Engineer: The target is a DUF86 domain-containing protein from Rhodocyclaceae: MSSKDPNVFLAHARDCLVRVQDYAVEGETFFLRDRKTQDAIYRNLEIVGQCIKDAGVDSLRSTHPEVDWRTIADFRNVLAHAYQSVKPEMVWAIIATETPRLLDALNRILDGWKP

The starting binder is an antibody Fv: VH: QVQLTESGPGLVAPSQSLSITCTVSGFSLEYSEIHWVRQPPGKGLEWLVVIRYAGRTRYNSALKSRLSISKDNSKSQVFLKMNSLQTDDTAMYYCARDTSLAYWGQGTTLTVSS VL: DIELTQSPATLSVTPGDSVSLSCRASQSLLSLLHWYQQKSHESPRLLIKYTSESVSGIPSRFSGSGSGTDFTLSINSVETEDFGMYFCQQGKKYPYTFGGGTKLEIK

Computed backbone of the complex, before any changes:
């Protein structure tokens, strides 16, 4: 599983982040009341965390220290810590502030990379 | 290296239409967010429009009836069109990349004058 | 639209002084506030993103702080190349908006 180019995993994370942005297009109020949209976003954020783990958290921290890769890799734990104990408003804050930052960072890392 | 370059007609008469092109290199336009921002001479900055990932667009509502944006990923080009130009549309027009507007072109001047 | 109010409009200083530029928002920005420098006849240059995040290639004398509706750009020991216009910009809600700018000029 770790024999692939790490950038393959980062490109997959980027694809997932683009989907999150697309699913969030109707805004916070819609997100807070629409379970289907919540589930779709949560699934993709979980995949982002797994992709960062698969790309190598320690290597990413060494080469791109401006991003908190450990926190991103733990998205799965944050989201799976439960719908019961994590309010959707907190997830929306992640969507609004952290997903654009991460997407911009991934694009910078992948600039010039060819799959 | 990331580059953005604007090109346009320079001088246009009132009531006519504008087409400005942002040509990019060093990155994938498909996965990028491109914004247009203008600056009238001696004045501040006004955000116009974004074309986002998957081709989604959001317009400044004050100008939405006159603006359109599109892109061609294979040509690495983003196109801004504005109709019904008036003299107060005279400005420097910039394209920029990222939600934080981290990369800017040099801009292209549009003068709307009879 | 989210209104950004920058103050002061003009700040006259001597090289070596440390200064702070203010940006106030009409509503909370969730840290989605960016700072730009623009010198005469140049494109804007991103200085600080997301309130306080450093940008590669920008001197460390530039820093950002703030939260909610109150944001500050700080320049520690102003240098002669720092004179020019400074704009804040919010990225929370479309349309993105800019402040009116602060002109930093030599005293």
């Amino acid at each position: 599983m770790s024999s692939k180019d790490p950038n393959v995993f980062l490109a997959h994370a980027r694809d997932c982040l683009v989907r999150v942005q697309d699913y969030a297009v109707e805004g916070e109020t819609f997100f807070l009341r629409d379970r289907k949209t919540q589930d779709a976003i949560y699934r993709n954020l979980e995949i982002v965390g797994q992709c960062i783990k698969d790309a190598g958290v320690d290597s990413l921290r060494s080469t791109h220290p401006e991003v908190d890769w450990r926190t991103i890799a733990d998205f799965r734990n944050v989201l799976a810590h439960a719908y019961q104990s994590v309010k959707p408003e907190m997830v929306w804050a992640i969507i609004a502030t952290e997903t654009p930052r991460l997407l911009d960072a991934l694009n910078r890392i992948l600039d010039g990379w060819k799959p | 290296q990331v580059q953005l370059t604007e090109s346009g007609p320079g001088l246009v008469a009132p009531s006519q239409s504008l087409s400005i092109t942002c040509t990019v290199s060093g990155f994938s336009l498909e996965y990028s967010e491109i914004h247009w921002v203008r600056q009238p001479p001696g004045k501040g900055l006004e955000w116009l429009v974004v074309i986002r990932y998957a081709g989604r667009t959001r317009y400044n509502s004050a100008l939405k009836s006159r603006l359109s944006i599109s892109k061609d990923n294979s040509k690495s080009q983003v196109f801004l069109k504005m109709n019904s130009l008036q003299t107060d549309d005279t400005a420097m027009y910039y394209c920029a990349r990222d939600t934080s507007l981290a990369y800017w072109g040099q801009g292209t001047t549009l003068t709307v004058s009879s | 639209d989210i209104e950004l109010t920058q103050s002061p409009a003009t700040l006259s200083v001597t090289p070596g002084d440390s200064v702070s530029l203010s940006c106030r928002a009409s509503q909370s920005l969730l840290s989605l506030l960016h700072w730009y420098q623009q010198k005469s006849h140049e494109s804007p240059r991103l200085l600080i993103k997301y309130t306080s995040e450093s940008v590669s290639g920008i001197p460390s004398r530039f820093s950002g702080s703030g939260s909610g509706t109150d944001f500050t750009l700080s320049i520690n020991s102003v240098e002669t190349e720092d004179f020019g216009m400074y704009f804040c910009q919010q990225g929370k809600k479309y349309p993105y908006t800019f402040g009116g700018g602060t002109k930093l000029e030599i005293k």

Where do they meet?

Analyst: On a mostly helical surface, with one stretch from R14 to E26 and another from A96 to G112. Target residues have no prefix, H: and L: mark the binder's heavy and light chains, and numbering is sequential along each chain. All structures and binding effects here are computed, not measured. Each round modifies the best design so far, the parent.

Engineer: What does H:R56→W + H:T99→K do?

Analyst: H:R56, in CDR-H2, forms a salt bridge with D22 and rests against V25. H:T99, in CDR-H3, sits on P100 and hydrogen-bonds to D104 through both backbone and side chain. The pair is predicted to destabilize the complex. No reliable pose emerges. Losing either the charge pair or the hydroxyl could be responsible.

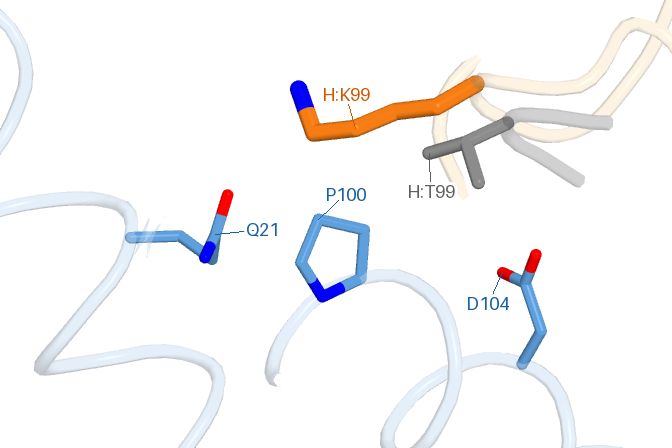
H:T99→K near Q21, P100 and D104, with the old side chain gray, the new one orange and target residues blue. In every panel, a dashed line is a polar contact in that particular model; a bond that most other predictions lack is treated as absent in the text.

Engineer: And L:E53→Q?

Analyst: This CDR-L2 glutamate makes a salt bridge with R101. The swap is predicted to destabilize the complex greatly. The new contacts are uncertain, but glutamine is similar in size and neutral, which suggests that the charge matters.

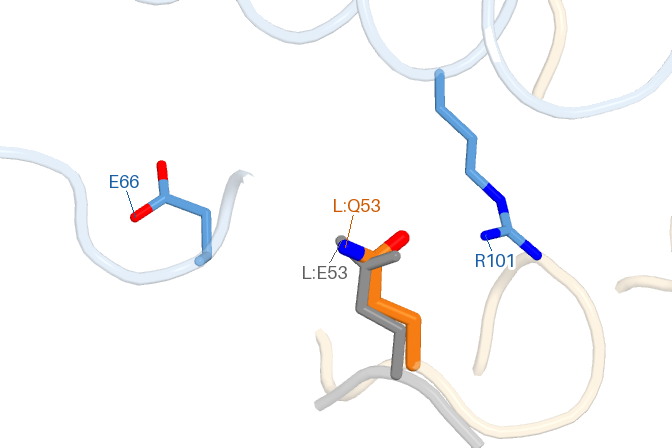
L:E53→Q with target residues E66 and R101.

Engineer: What about H:Y53→P + H:T99→D?

Analyst: H:Y53, in CDR-H2, lies against V18 and L103, while H:T99 holds P100 and D104. Together the swaps are predicted to destabilize the complex severely, and the binder cannot be placed with confidence. Aspartate may repel D104, and proline may distort its loop, but this round cannot separate the two.

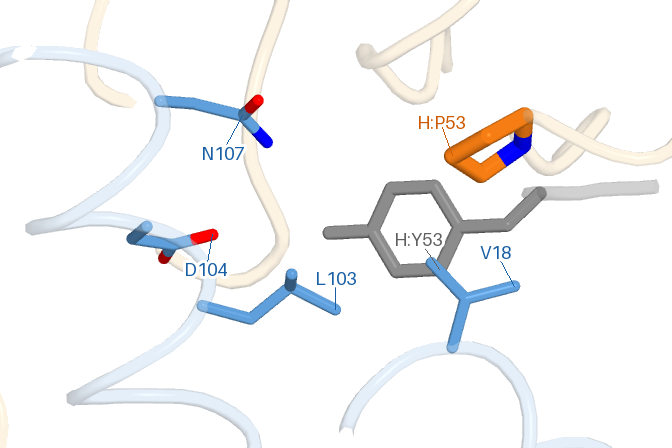
H:Y53→P laid onto the parent's pose, beside V18, L103, D104 and N107.

Engineer: How does H:T99→G fare alone?

Analyst: It removes the side chain that meets P100 and D104, and is predicted to destabilize the complex strongly. There is no dependable pose to inspect. Threonine probably contributes through its hydroxyl and methyl groups, and glycine may also loosen the backbone that bonds to D104.

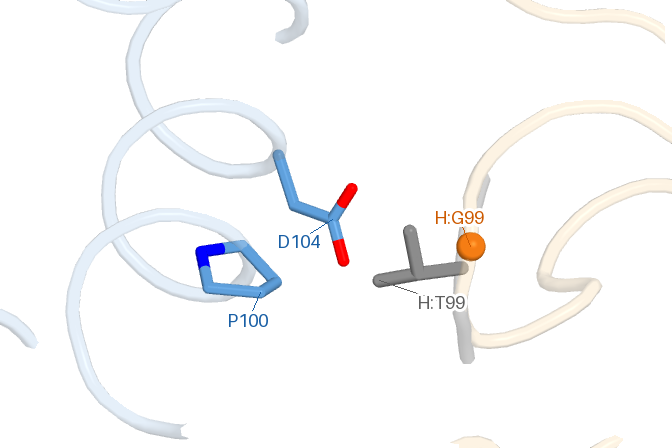
H:T99→G beside P100 and D104.

Engineer: And next door, H:S100→Y?

Analyst: This CDR-H3 serine only grazes D104. Tyrosine is predicted to destabilize the complex by a wide margin. Its placement is unresolved, though a bulky ring may simply not fit so near the helix.

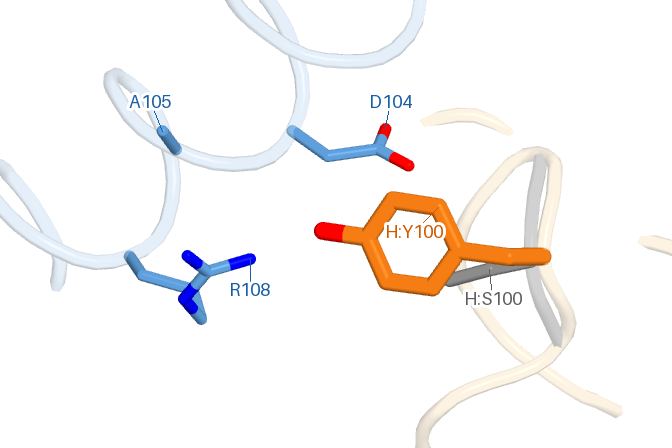
H:S100→Y laid onto the parent's pose, with D104, A105 and R108.

Engineer: What happens with H:R52→L?

Analyst: H:R52, in CDR-H2, hydrogen-bonds to Q21. The swap is predicted to leave stability essentially unchanged, so the parent stays. Leucine rests against Q21, and H:E33 picks up a hydrogen bond to that residue. H:R58 also meets V25, and L:L32 meets A96. These gains plausibly offset the lost bond.

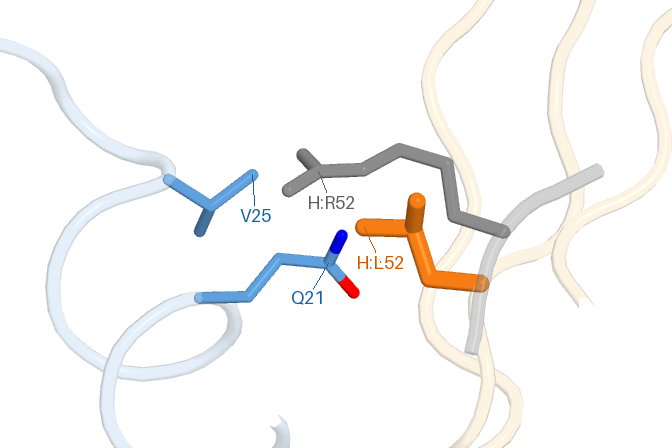
H:R52→L with Q21 and V25.

Engineer: And H:R52→S + H:R56→N?

Analyst: These arginines supply the bond to Q21, the salt bridge to D22 and contact with V25. Replacing both is predicted to destabilize the complex sharply. No trustworthy pose results. Short, neutral side chains may fail to reach this acidic stretch, though neither swap can be blamed individually.

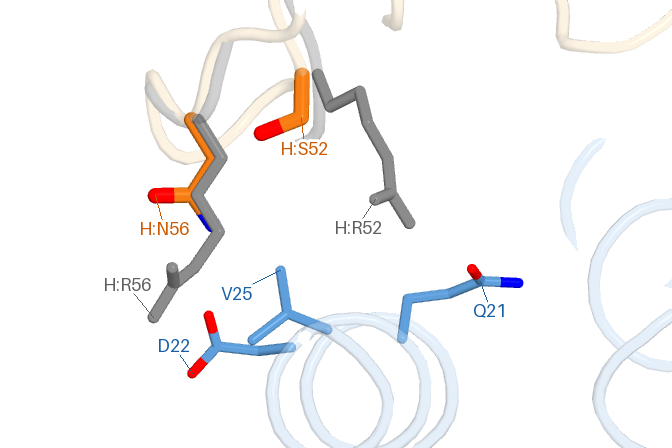
H:R52→S + H:R56→N laid onto the parent's pose, near Q21, D22 and V25.

Engineer: What of H:Y53→F + L:E53→Q?

Analyst: The tyrosine covers V18 and L103, and the glutamate pairs with R101. The combination is predicted to destabilize the complex greatly, leaving the geometry uncertain. L:E53→Q does that alone, so this round says little about the tyrosine's hydroxyl.

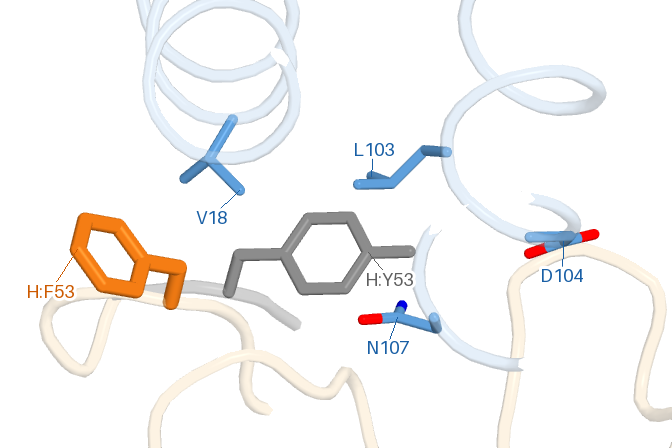
H:Y53→F among V18, L103, D104 and N107.

Engineer: How about H:D98→K?

Analyst: H:D98, in CDR-H3, presses against D104 although both are negative. Reversing its charge is predicted to destabilize the complex severely. With no credible pose, contacts cannot explain this. Perhaps aspartate supports the loop's shape, or lysine is too long for the space.

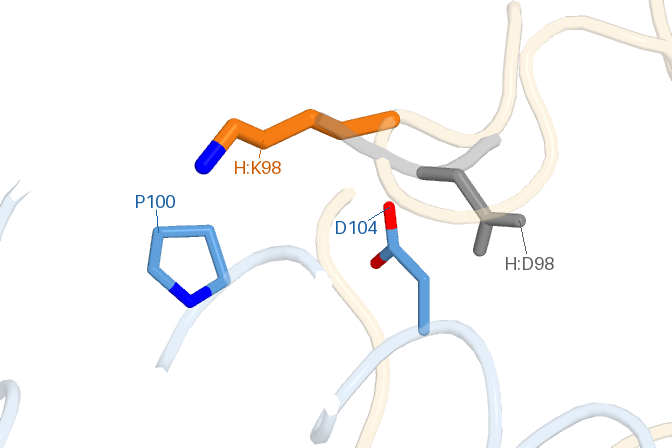
H:D98→K laid onto the parent's pose, beside P100 and D104.

Engineer: And H:E33→N?

Analyst: This CDR-H1 glutamate has no consistent contact with the target. The swap is predicted to stabilize the complex, and the variant becomes the parent. Asparagine brushes Q21 and L103, while H:R52 loses its bond to Q21 and H:Y53 leaves L103. Those contacts hardly explain the gain. Removing a negative charge near a partly acidic surface may be what helps.

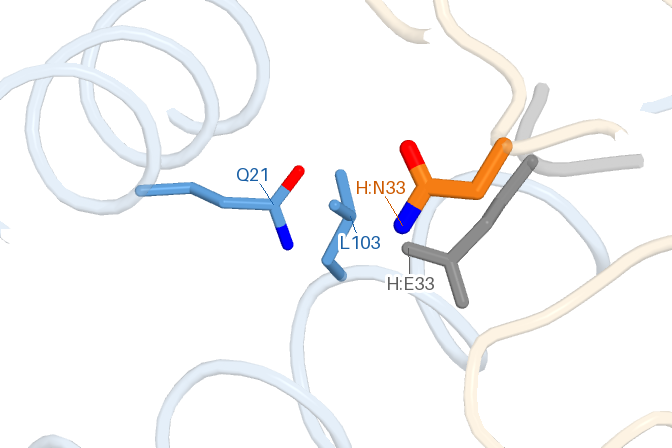
H:E33→N with Q21 and L103.

Engineer: What does L:S31→D do on that parent?

Analyst: The serine, in CDR-L1, lightly touches T97 and R101. Aspartate is predicted to destabilize the complex, so the parent stands. Yet it forms a salt bridge with R101, and H:R52 gains one with D22. The contacts do not account for the result, although charge pairs do not always repay the cost of shedding water.

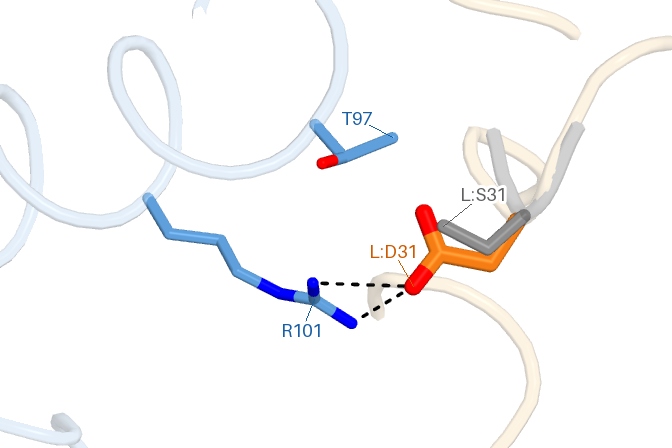
L:S31→D beside T97 and R101.

Engineer: And H:D98→T + H:Y103→G?

Analyst: Both are in CDR-H3, where H:D98 abuts D104 and H:Y103 skims R108. The pair is predicted to destabilize the complex heavily, with no well-defined pose. Either swap might disturb the loop that presents H:T99.

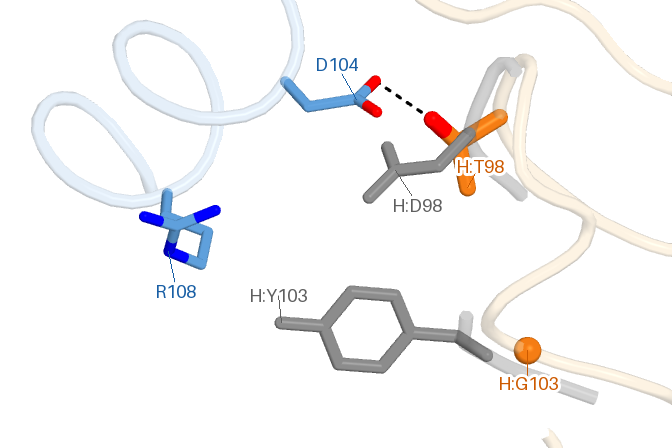
H:D98→T + H:Y103→G with D104 and R108.

Engineer: What about L:L30→I?

Analyst: In this parent, the CDR-L1 leucine makes only glancing contact with A96 and T97. Stability is predicted to stay about level, and the swap is not kept. Isoleucine settles against T97, while H:R58 loses a hydrogen bond to the V25 backbone, so the changes may cancel.

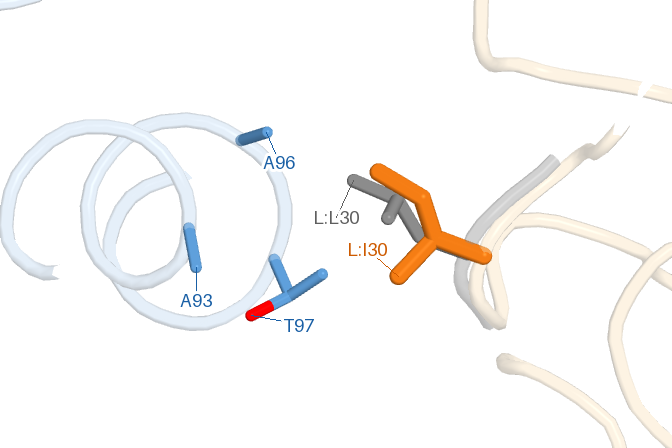
L:L30→I near A93, A96 and T97.

Engineer: How does H:Y53→G fare?

Analyst: The ring now rests on V18 alone. Removing it is predicted to stabilize the complex, and the swap joins H:E33→N in the parent. Glycine scarcely reaches V18 and H:Y31 loses its bond to D15, but H:A54 comes against D22. Less bulk or more backbone freedom may let CDR-H2 sit more comfortably.

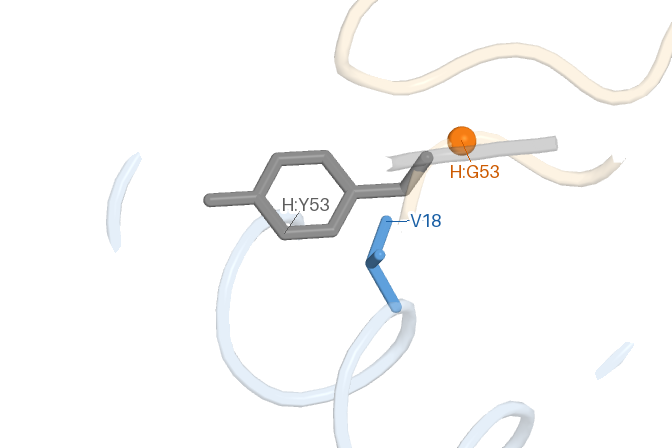
H:Y53→G beside V18.

Engineer: And H:R52→L + L:S31→D?

Analyst: Here H:R52 hydrogen-bonds to the Q21 backbone, and L:S31 just reaches R101. The pair is predicted to stabilize the complex, and both swaps are kept. Leucine lies against V25, and aspartate forms a salt bridge with R101. H:R56 gains a salt bridge with E26 and a bond to the D22 backbone, and H:T99 closes against D104. The backbone bond from H:G26 to G112 disappears, as does the bond from L:Y50 to D104.

On earlier parents, the leucine alone is neutral and the aspartate alone unfavorable. The gain may therefore depend on their combination or on the altered heavy-chain loops, and neither swap earns sole credit.

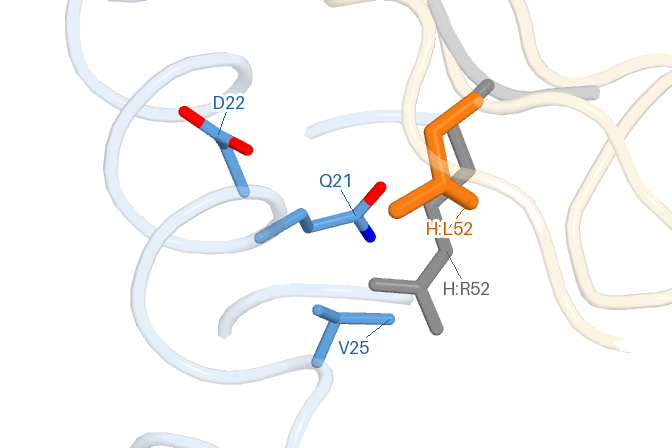
H:R52→L with Q21, D22 and V25.

Engineer: Which design is best overall?

Analyst: The one carrying H:E33→N + H:R52→L + H:Y53→G + L:S31→D: VH: QVQLTESGPGLVAPSQSLSITCTVSGFSLEYSNIHWVRQPPGKGLEWLVVILGAGRTRYNSALKSRLSISKDNSKSQVFLKMNSLQTDDTAMYYCARDTSLAYWGQGTTLTVSS VL: DIELTQSPATLSVTPGDSVSLSCRASQSLLDLLHWYQQKSHESPRLLIKYTSESVSGIPSRFSGSGSGTDFTLSINSVETEDFGMYFCQQGKKYPYTFGGGTKLEIK

Together these swaps are predicted to stabilize the complex greatly relative to the start, and the interface is modelled with confidence.

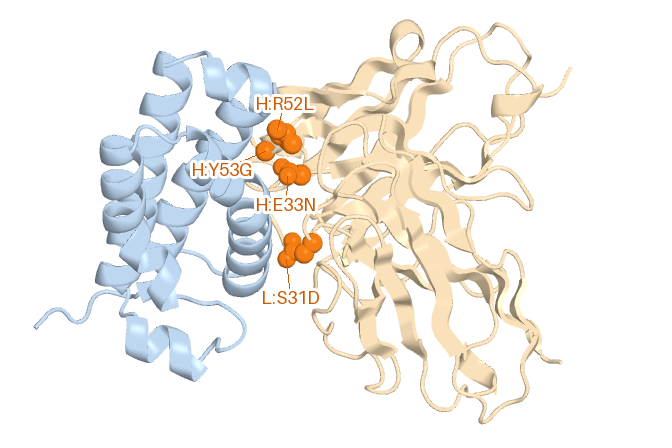
The whole final complex, with the target pale blue, the binder pale orange and side chains that differ from the start as orange spheres.

Engineer: So what does this target want from a binder?

Analyst: The predictions most clearly favor an acid at L:53 facing R101 and a threonine at H:99 against P100 and D104. In the best design, L:D31 and L:Y50 also engage R101, though the added acid appears to depend on context. Along the other stretch, they favor a neutral amide at H:33, which ends up hydrogen-bonded to Q21, and glycine at H:53. In that setting, leucine at H:52 suits V25, and a long, positive H:R56 reaches both D22 and E26.

Other modelled contacts go untested: H:Y31 with R14, V18 and N107, H:R58 with V25, H:R97 with D111, and L:L32 with A96 and T97.

The predictions argue against neutralizing L:E53, stripping H:T99, putting a large ring at H:100 or shortening H:R52 and H:R56 together to small polar residues. They also favor leaving H:D98 in place, despite its apparent charge conflict with D104.